The target is Activity-regulated cytoskeleton-associated protein-like, from Spinacia oleracea.

Target sequence: MFFDGKGNPKQHVAHFIETCNNAGTEGDLLVKQFVRSLKEVAFDWYTDELAPGSIDSWDQMEKMFLNRFFNTRRIVSMLELTQTNQLEGEPVVEYIDRWRTLSLQCKDHLHETSAIDMCIQGMDWDLVYILQGIRPRTIQDLATRAHEMENSLANHEEKSD

Starting minibinder sequence: QSRYDYRIFFRKLIVNGRKAFIYVFEDEDGERYYIGKEKNFNSPVFLYKDGELEQYKADDDGNLVKISPDDYPDLYEAVLKFIKELQ

Predicted structure:
Amino acid sequence: MFFDGKGNPKQHVAHFIETCNNAGTEGDLLVKQFVRSLKEVAFDWYTDELAPGSIDSWDQMEKMFLNRFFNTRRIVSMLELTQTNQLEGEPVVEYIDRWRTLSLQCKDHLHETSAIDMCIQGMDWDLVYILQGIRPRTIQDLATRAHEMENSLANHEEKSD
Amino acid sequence: QSRYDYRIFFRKLIVNGRKAFIYVFEDEDGERYYIGKEKNFNSPVFLYKDGELEQYKADDDGNLVKISPDDYPDLYEAVLKFIKELQ
Repeated sequence: MFFDGKGNPKQHVAHFIETCNNAGTEGDLLVKQFVRSLKEVAFDWYTDELAPGSIDSWDQMEKMFLNRFFNTRRIVSMLELTQTNQLEGEPVVEYIDRWRTLSLQCKDHLHETSAIDMCIQGMDWDLVYILQGIRPRTIQDLATRAHEMENSLANHEEKSD
Repeated sequence: QSRYDYRIFFRKLIVNGRKAFIYVFEDEDGERYYIGKEKNFNSPVFLYKDGELEQYKADDDGNLVKISPDDYPDLYEAVLKFIKELQ
């Protein structure tokens, strides 16, 4: 089984270890065999990005591999989530649905209050101002409240004369 | 039960008269990274180690690429100040 830098790095490690346990492989041979399981970006990482002699044990290999292919992707996913904003002309409920979809792709479990606060910060400014005062308890409550406030703002603007 | 649960908290900041936020992500081992966000701007990731603040952006392949503080100088300064105040 090969890892090219795009799959599930934790699953790859677990499968590799299971395969090596069945064959009785241990110690220094694990590191050498693991390198043979790498291709494309993952092999290039081993040959080009690692300092020569930086890996002397399986524990070091596993740590550096997961740092490069799991932790980096975890951070990048969270970065994408924080950069997700309500688009011009996008109904807030559609924005919240997009945000939720991206949040489910993150490997980490977000506290509900943190998720609500993060989602609100990407909304149109008028909604951010109102919703921070309301403090919804769930993402579902957030969606309901945000929709109500967006409609209220739209009706007020149309009838303000 | 998740081994990779992150705690998220944030602080509102004012950067040159505009609102900004610093998200602090901390895993169960206490390892942290920071994301600074100004509304409607792409935000870098910050790592703080040994008194040095480094910042990164994601490339098209999903890798973190180190970037210059000159790319987001006001946000960089605000994040650095915030982290030092946590010390």

All structures and binding outcomes here are computed predictions, and none has been measured.

Round 1 mutates binder Phe10 to Ile. With this mutation, the target is predicted to be held more tightly. Both side chains, on the first strand, rest against target Asp117. Nearby, binder Lys37 trades its packing against target Thr82 for Gln121. The smaller residue may let the sheet settle differently, though the contacts give no clear reason for the gain. This variant becomes the working design.

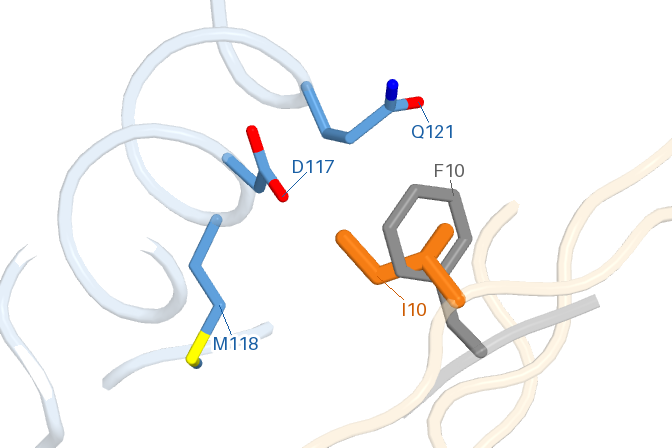
Binder Phe10 to Ile beside target Asp117, Met118 and Gln121, with the old side chain gray, the new one orange and target residues blue. The close-ups each come from a single predicted structure, whose polar contacts are dashed; some don't hold up in repeat predictions, and the text doesn't count them.

Round 2 combines Tyr33 to Glu with Asn42 to Leu. In the model, this variant looks like a far worse binder than the working design, and it cannot be placed reliably. Binder Tyr33, on the third strand, had covered target Ile75 and Met78, while loop residue Asn42 met target Gln83. A charge probably suits that greasy helix face poorly, but either mutation could be responsible. Neither is kept.

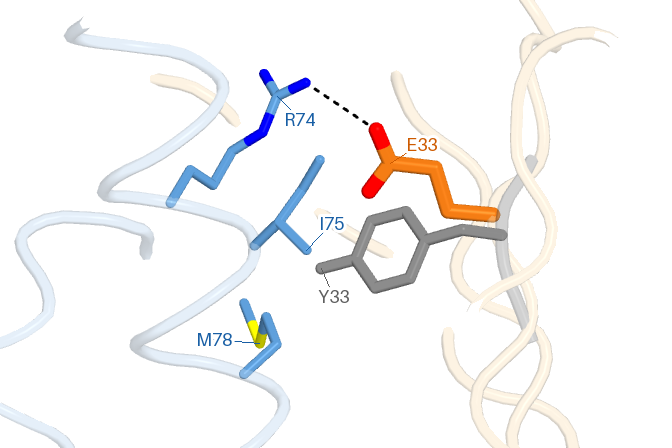
Binder Tyr33 to Glu, with target Arg74, Ile75 and Met78.

Round 3 tries Pro69 to Leu, which is predicted to render the binder less potent and is dropped. Neither residue at this loop position keeps in contact with the target. Binder Ile8 and Phe25 both lose target Met118, so any effect seems indirect.

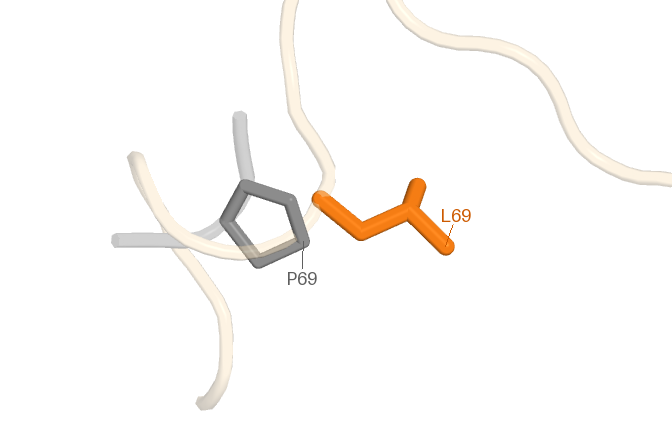
Binder Pro69 to Leu, with no target residue near enough to draw.

In round 4, incorporating Ile8 to Lys is expected to reduce affinity. Binder Ile8, on the first strand, sits against target Leu110, Ser114 and Met118. Lysine finds no lasting partner and the binder shifts, suggesting that this largely nonpolar patch does not accommodate a long, charged side chain. Ile8 stays.

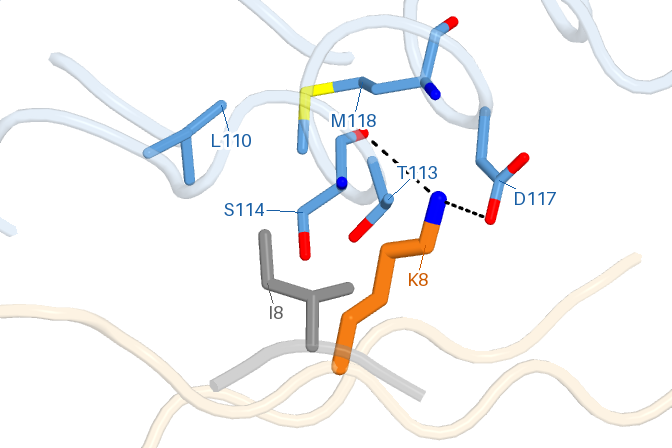
Binder Ile8 to Lys, with target Leu110, Ser114, Asp117 and Met118.

Round 5 pairs Asp5 to Thr with Ile35 to Tyr, and the predicted outcome is a large loss of affinity. Binder Thr5 lies along the target loop from His109 to His111, which Asp5 only grazed. On the third strand, Tyr35 keeps isoleucine's contacts with target Leu79 and Thr82 and adds a hydrogen bond to Gln83. However, the binder moves, and its Ala58 and Leu64 lose target Val76 and Ile75, respectively. The ring may be too bulky here. The pair is discarded.

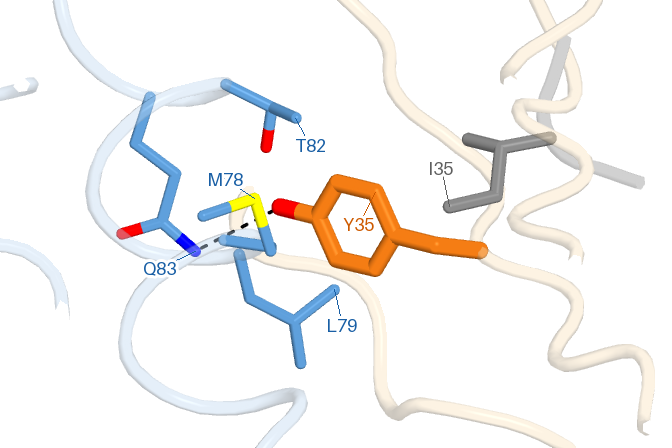
Binder Ile35 to Tyr, with target Met78, Leu79, Thr82 and Gln83.

Round 6 brings Ala58 to Gly and Leu64 to Phe. Should both be adopted, the target is expected to be held more weakly, so they are left out. Gly58, on the binder's fifth strand, lacks the methyl that touched target Val76. On the sixth strand, Leu64 lay against target Thr72, Ile75 and Val76, whereas Phe64, in a shifted pose, lands farther along the helix at Leu79, Glu80 and Gln83.

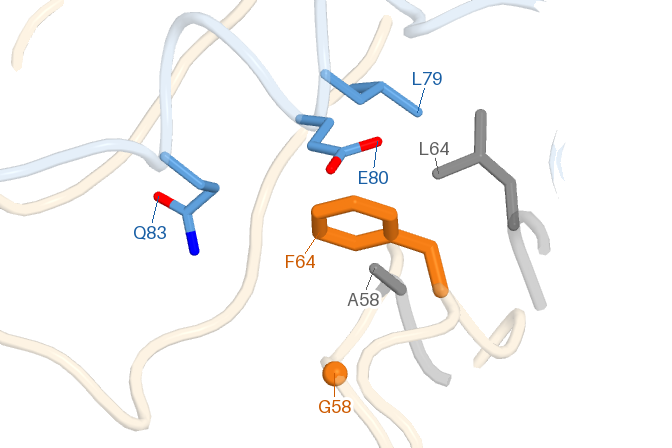
Binder Leu64 to Phe and Ala58 to Gly near target Leu79, Glu80 and Gln83, with the old binder overlaid on the new pose.

In round 7, the Leu64 to Ala variant is modelled as a worse binder than the working design. Alanine still reaches target Thr72 and Ile75 but not Val76, which also loses binder Ala58. Covering this stretch of helix seems to take more than a methyl group, and Leu64 stays.

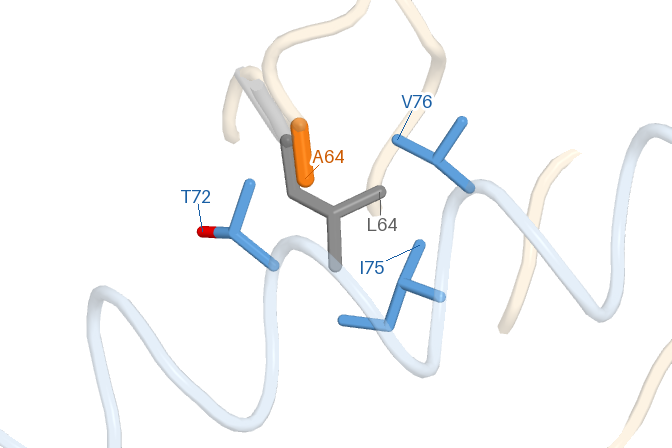
Binder Leu64 to Ala near target Thr72, Ile75 and Val76, with the old binder overlaid on the new pose.

Round 8 introduces Lys37 to Ser, Val45 to Phe and Leu64 to Phe. Together they are predicted to make the binder far less potent, with no dependable pose. Binder Lys37, on the third strand, had hydrogen bonded to the target's Thr82 backbone and Asn85, a reach serine probably lacks. Binder Val45 and Leu64 both touched target Ile75, where the new rings could crowd. These effects cannot be separated, and the set is dropped.

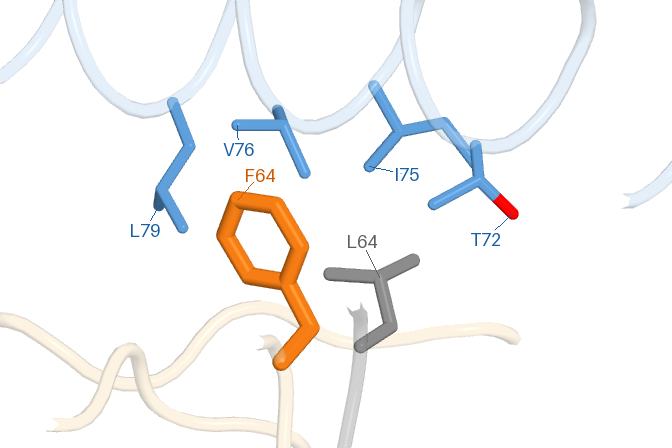
Binder Leu64 to Phe near target Thr72, Ile75, Val76 and Leu79, with the variant overlaid on the earlier pose.

In round 9, incorporating Ser43 to Phe sharply reduces computed affinity. This binder loop serine only brushes target Leu79 and Gln83, and phenylalanine only brushes Leu79. The contacts do not explain so large a loss. Ser43 is retained.

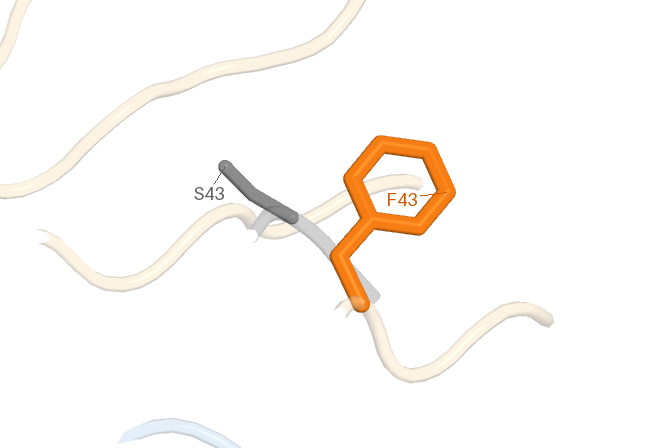
Binder Ser43 to Phe, with no target residue close enough to show.

For round 10, with Tyr6 to Leu, Phe21 to Met and Ser43 to Asn, the prediction is a loss of affinity. Binder Tyr6, in the N-terminal loop, lay against target Arg74 and Asp108. Leu6 exchanges Arg74 for Leu110 and pairs its backbone with target His109 and His111. Binder Met21 meets target Gln121 more fully than Phe21 did, while Asn43 has no steady partner. Binder Lys37 loses its hydrogen bonds, which may outweigh the gains. Nothing is carried forward.

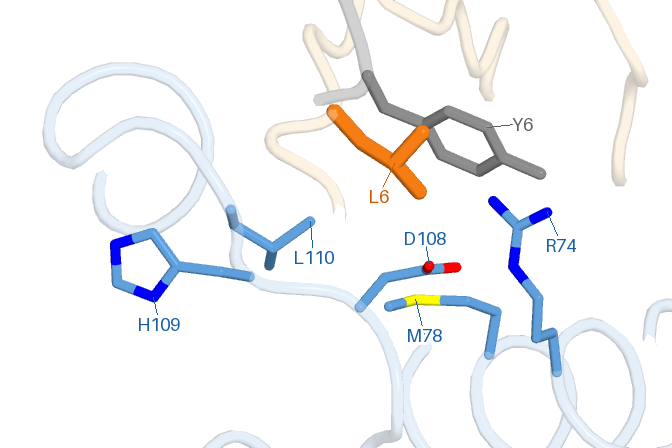
Binder Tyr6 to Leu, with target Arg74, Asp108, His109 and Leu110.

Round 11 mutates Ile35 to Asp. If it is adopted, the target is predicted to be held far more weakly, and no reliable pose emerges. Binder Ile35 sat against target Leu79 and Thr82, and burying a carboxylate there would likely cost its hydration with little in return. Ile35 stays.

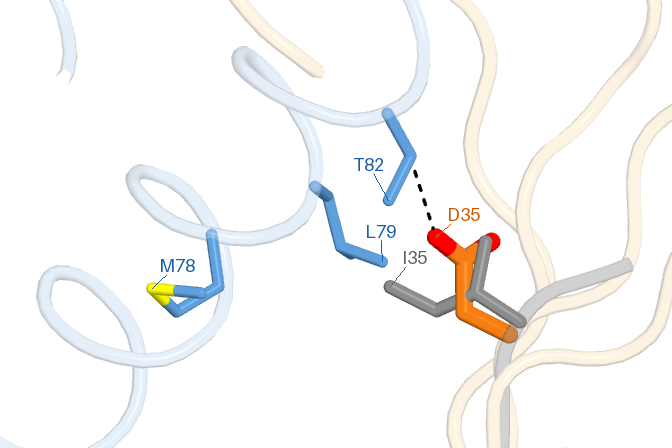
Binder Ile35 to Asp, with target Met78, Leu79 and Thr82.

Round 12 combines Tyr6 to Asn, Phe21 to Tyr and Lys39 to Ile. The modelled variant looks like a worse binder and is set aside. Binder Asn6 gives up target Arg74 but hydrogen bonds to Asp108, and binder Tyr21 bonds to target Gln121. Position 39 has no stable contact either way. The new polar bonds may not repay lost packing, including that of binder Phe25 against target Met118.

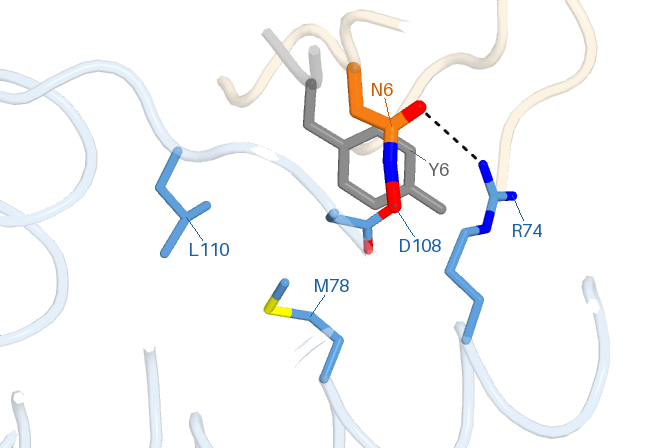
Binder Tyr6 to Asn, with target Arg74, Met78, Asp108 and Leu110.

In round 13, Tyr4 to Ser and Tyr6 to Phe are expected to leave the binder about as potent as the working design. Binder Phe6 keeps tyrosine's partners and adds target Ile75 and Met78, while position 4 moves from target Lys107 and Asp108 to Phe70. Binder Ile8 loses target Leu110, and binder Ile35 loses target Thr82, so gains and losses may cancel. The working design is unchanged.

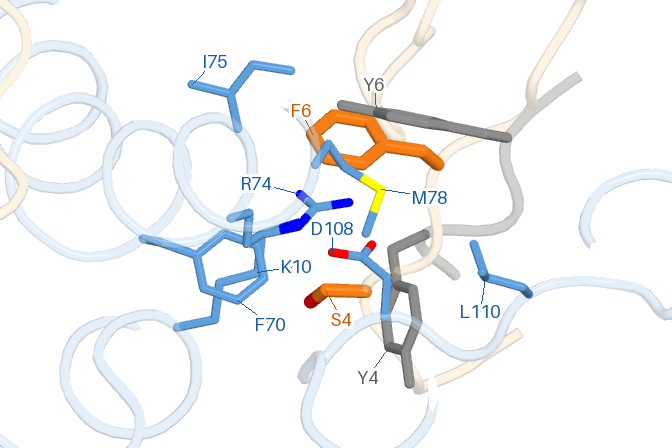
Binder Tyr6 to Phe and Tyr4 to Ser, with target Phe70, Arg74, Ile75, Met78 and Asp108.

In round 14, incorporating Lys37 to Ser and Asn42 to Tyr is predicted to reduce affinity greatly, leaving the binder's placement uncertain. Binder Lys37 had engaged target Thr82, Asn85 and Gln121, and binder Asn42 had touched target Gln83. The parallel with round 8 points toward the lysine, although neither round isolates it. Both mutations are dropped.

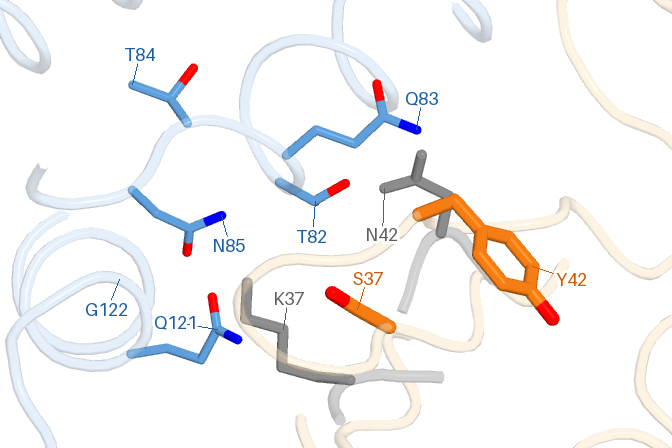
Binder Lys37 to Ser and Asn42 to Tyr, with target Thr82, Gln83, Asn85 and Gln121.

Round 15 carries Tyr4 to Ser, Tyr23 to Phe and Ile35 to Val. The predicted result is a large loss of affinity, and none is kept. Binder Ser4 leaves target Lys107 and Asp108 for a backbone bond with His109. Binder Phe23, on the second strand, retains target Thr82, Met118 and Gln121, and binder Val35 retains target Leu79 and Thr82. Yet the pose shifts. Since Ser4 was tolerated in round 13, trimming the sheet residues is the likelier cause.

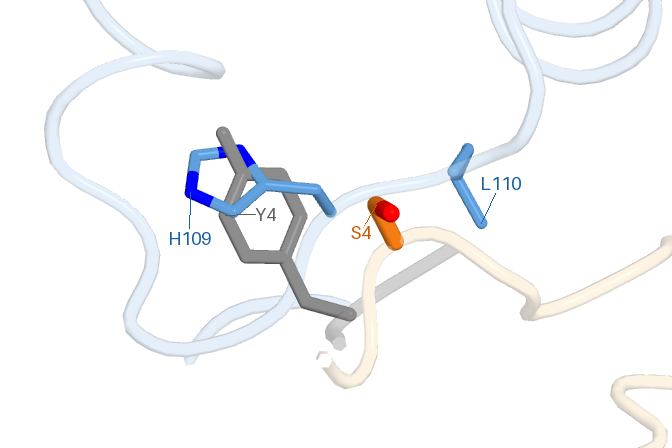
Binder Tyr4 to Ser near target His109 and Leu110, with the old binder overlaid on the new pose.

Round 16 pairs Ile8 to Asn with Lys37 to Thr. With these in place, the target is expected to be held far more weakly, and no trustworthy pose is found. Asparagine puts a polar amide where isoleucine met target Leu110, Ser114 and Met118, and threonine is probably too short for lysine's bonds to target Thr82 and Asn85. Either could hurt, and both are discarded.

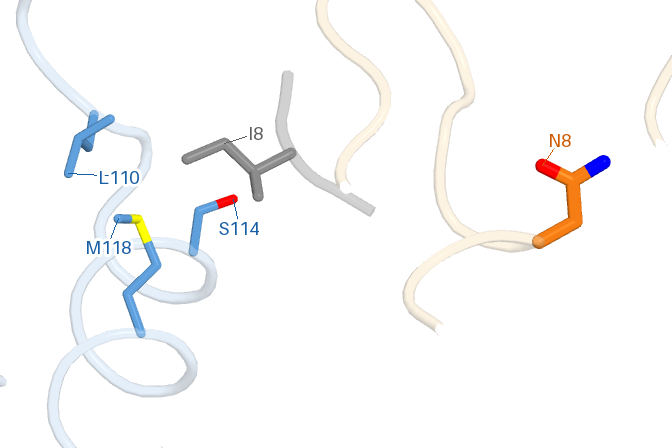
Binder Ile8 to Asn near target Leu110, Ser114 and Met118, with the variant overlaid on the earlier pose.

In round 17, the variant with Ile8 to Val and Lys49 to Arg looks, in the model, like a better binder than the working design. Binder Val8 releases target Leu110 but keeps Ser114 and Met118, and its backbone now hydrogen bonds to Ser114. Binder Tyr6 gains a backbone bond with target His111, so the shorter valine may let the chain draw closer. On the fourth strand, Arg49 just reaches target Asn67, where lysine had no steady partner. Credit belongs to the pair, and both join the working design.

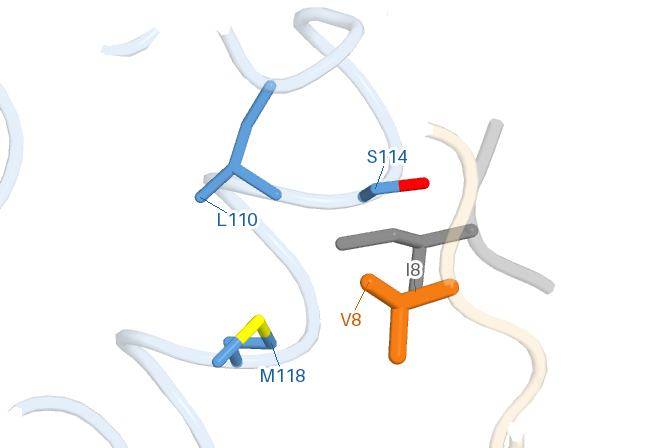
Binder Ile8 to Val, with target Leu110, Ser114 and Met118.

Round 18 introduces Asp5 to Leu, Tyr6 to Ile and Leu64 to Val, which together are predicted to render the binder more potent. Binder Leu5 replaces aspartate's hydrogen bond to target His109 with packing and stays against His111. Binder Ile6 loses target Met78 but preserves the contacts with Asp108 and Leu110 and the backbone pairing with His109 and His111. Binder Val64 exchanges target Ile75 for Arg73, keeps Thr72 and Val76, and bonds through its backbone to Arg68. Aliphatic side chains may fit these edges more snugly, though their separate effects are unknown. All are kept.

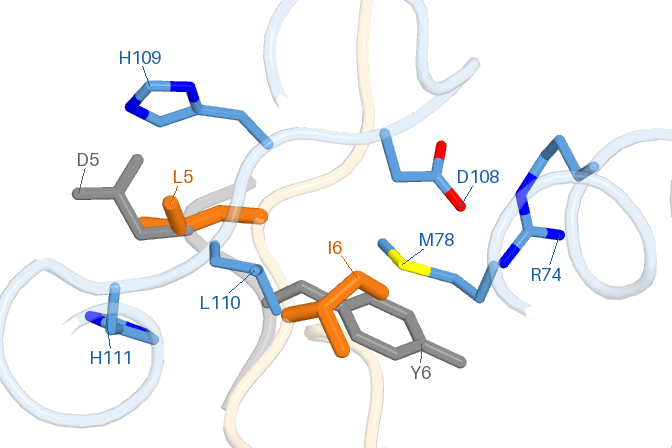
Binder Tyr6 to Ile and Asp5 to Leu, with target Met78, Asp108, His109, Leu110 and His111.

The best design overall is that of round 18, carrying Asp5 to Leu, Tyr6 to Ile, Ile8 to Val, Phe10 to Ile, Lys49 to Arg and Leu64 to Val. It is predicted to bind far better than the starting design, and its interface is modelled with confidence.

Final sequence: QSRYLIRVFIRKLIVNGRKAFIYVFEDEDGERYYIGKEKNFNSPVFLYRDGELEQYKADDDGNVVKISPDDYPDLYEAVLKFIKELQ

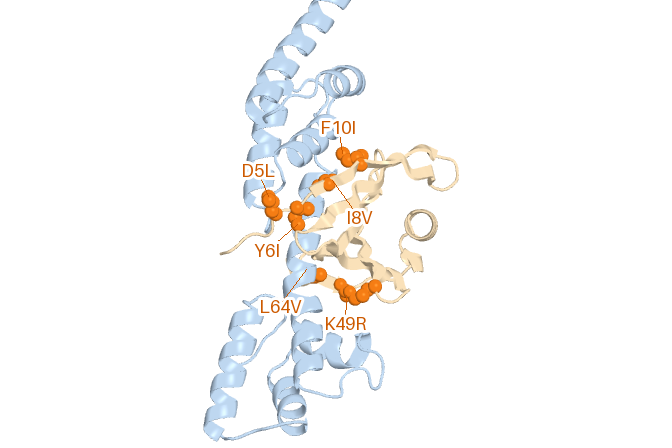
The final complex, with the target pale blue, the binder pale orange and side chains that differ from the start as orange spheres.

The predictions favor a binder that lays a nonpolar sheet face over the target's Ile75, Met78, Leu79, Thr82 and Met118, here using binder Tyr23, Phe25, Tyr33, Ile35 and Val45. Isoleucine is favored at position 35: aspartate alone fares far worse, as do combinations containing tyrosine or valine. Beside that face, the predictions favor keeping binder Lys37, whose long side chain bonds to the target's Thr82 backbone and Asn85. Every variant replacing it lacks a reliable pose, although each has other mutations too.

Around this core, the favored designs use aliphatic residues. Binder Leu5 and Ile6 follow the target loop from Asp108 to His111, supported by backbone pairing. Binder Val8 and Ile10 meet the target helix from Ser114 to Gln121, and binder Val64 covers target Thr72 and Val76. Of these mutations, only Phe10 to Ile is tested alone. The predictions disfavor lysine at binder position 8, acidic residues on the nonpolar face, and alanine or, in the combinations tried, phenylalanine at 64. They also disfavor Ser43 to Phe and Pro69 to Leu, so a position with little target contact is not necessarily free to change.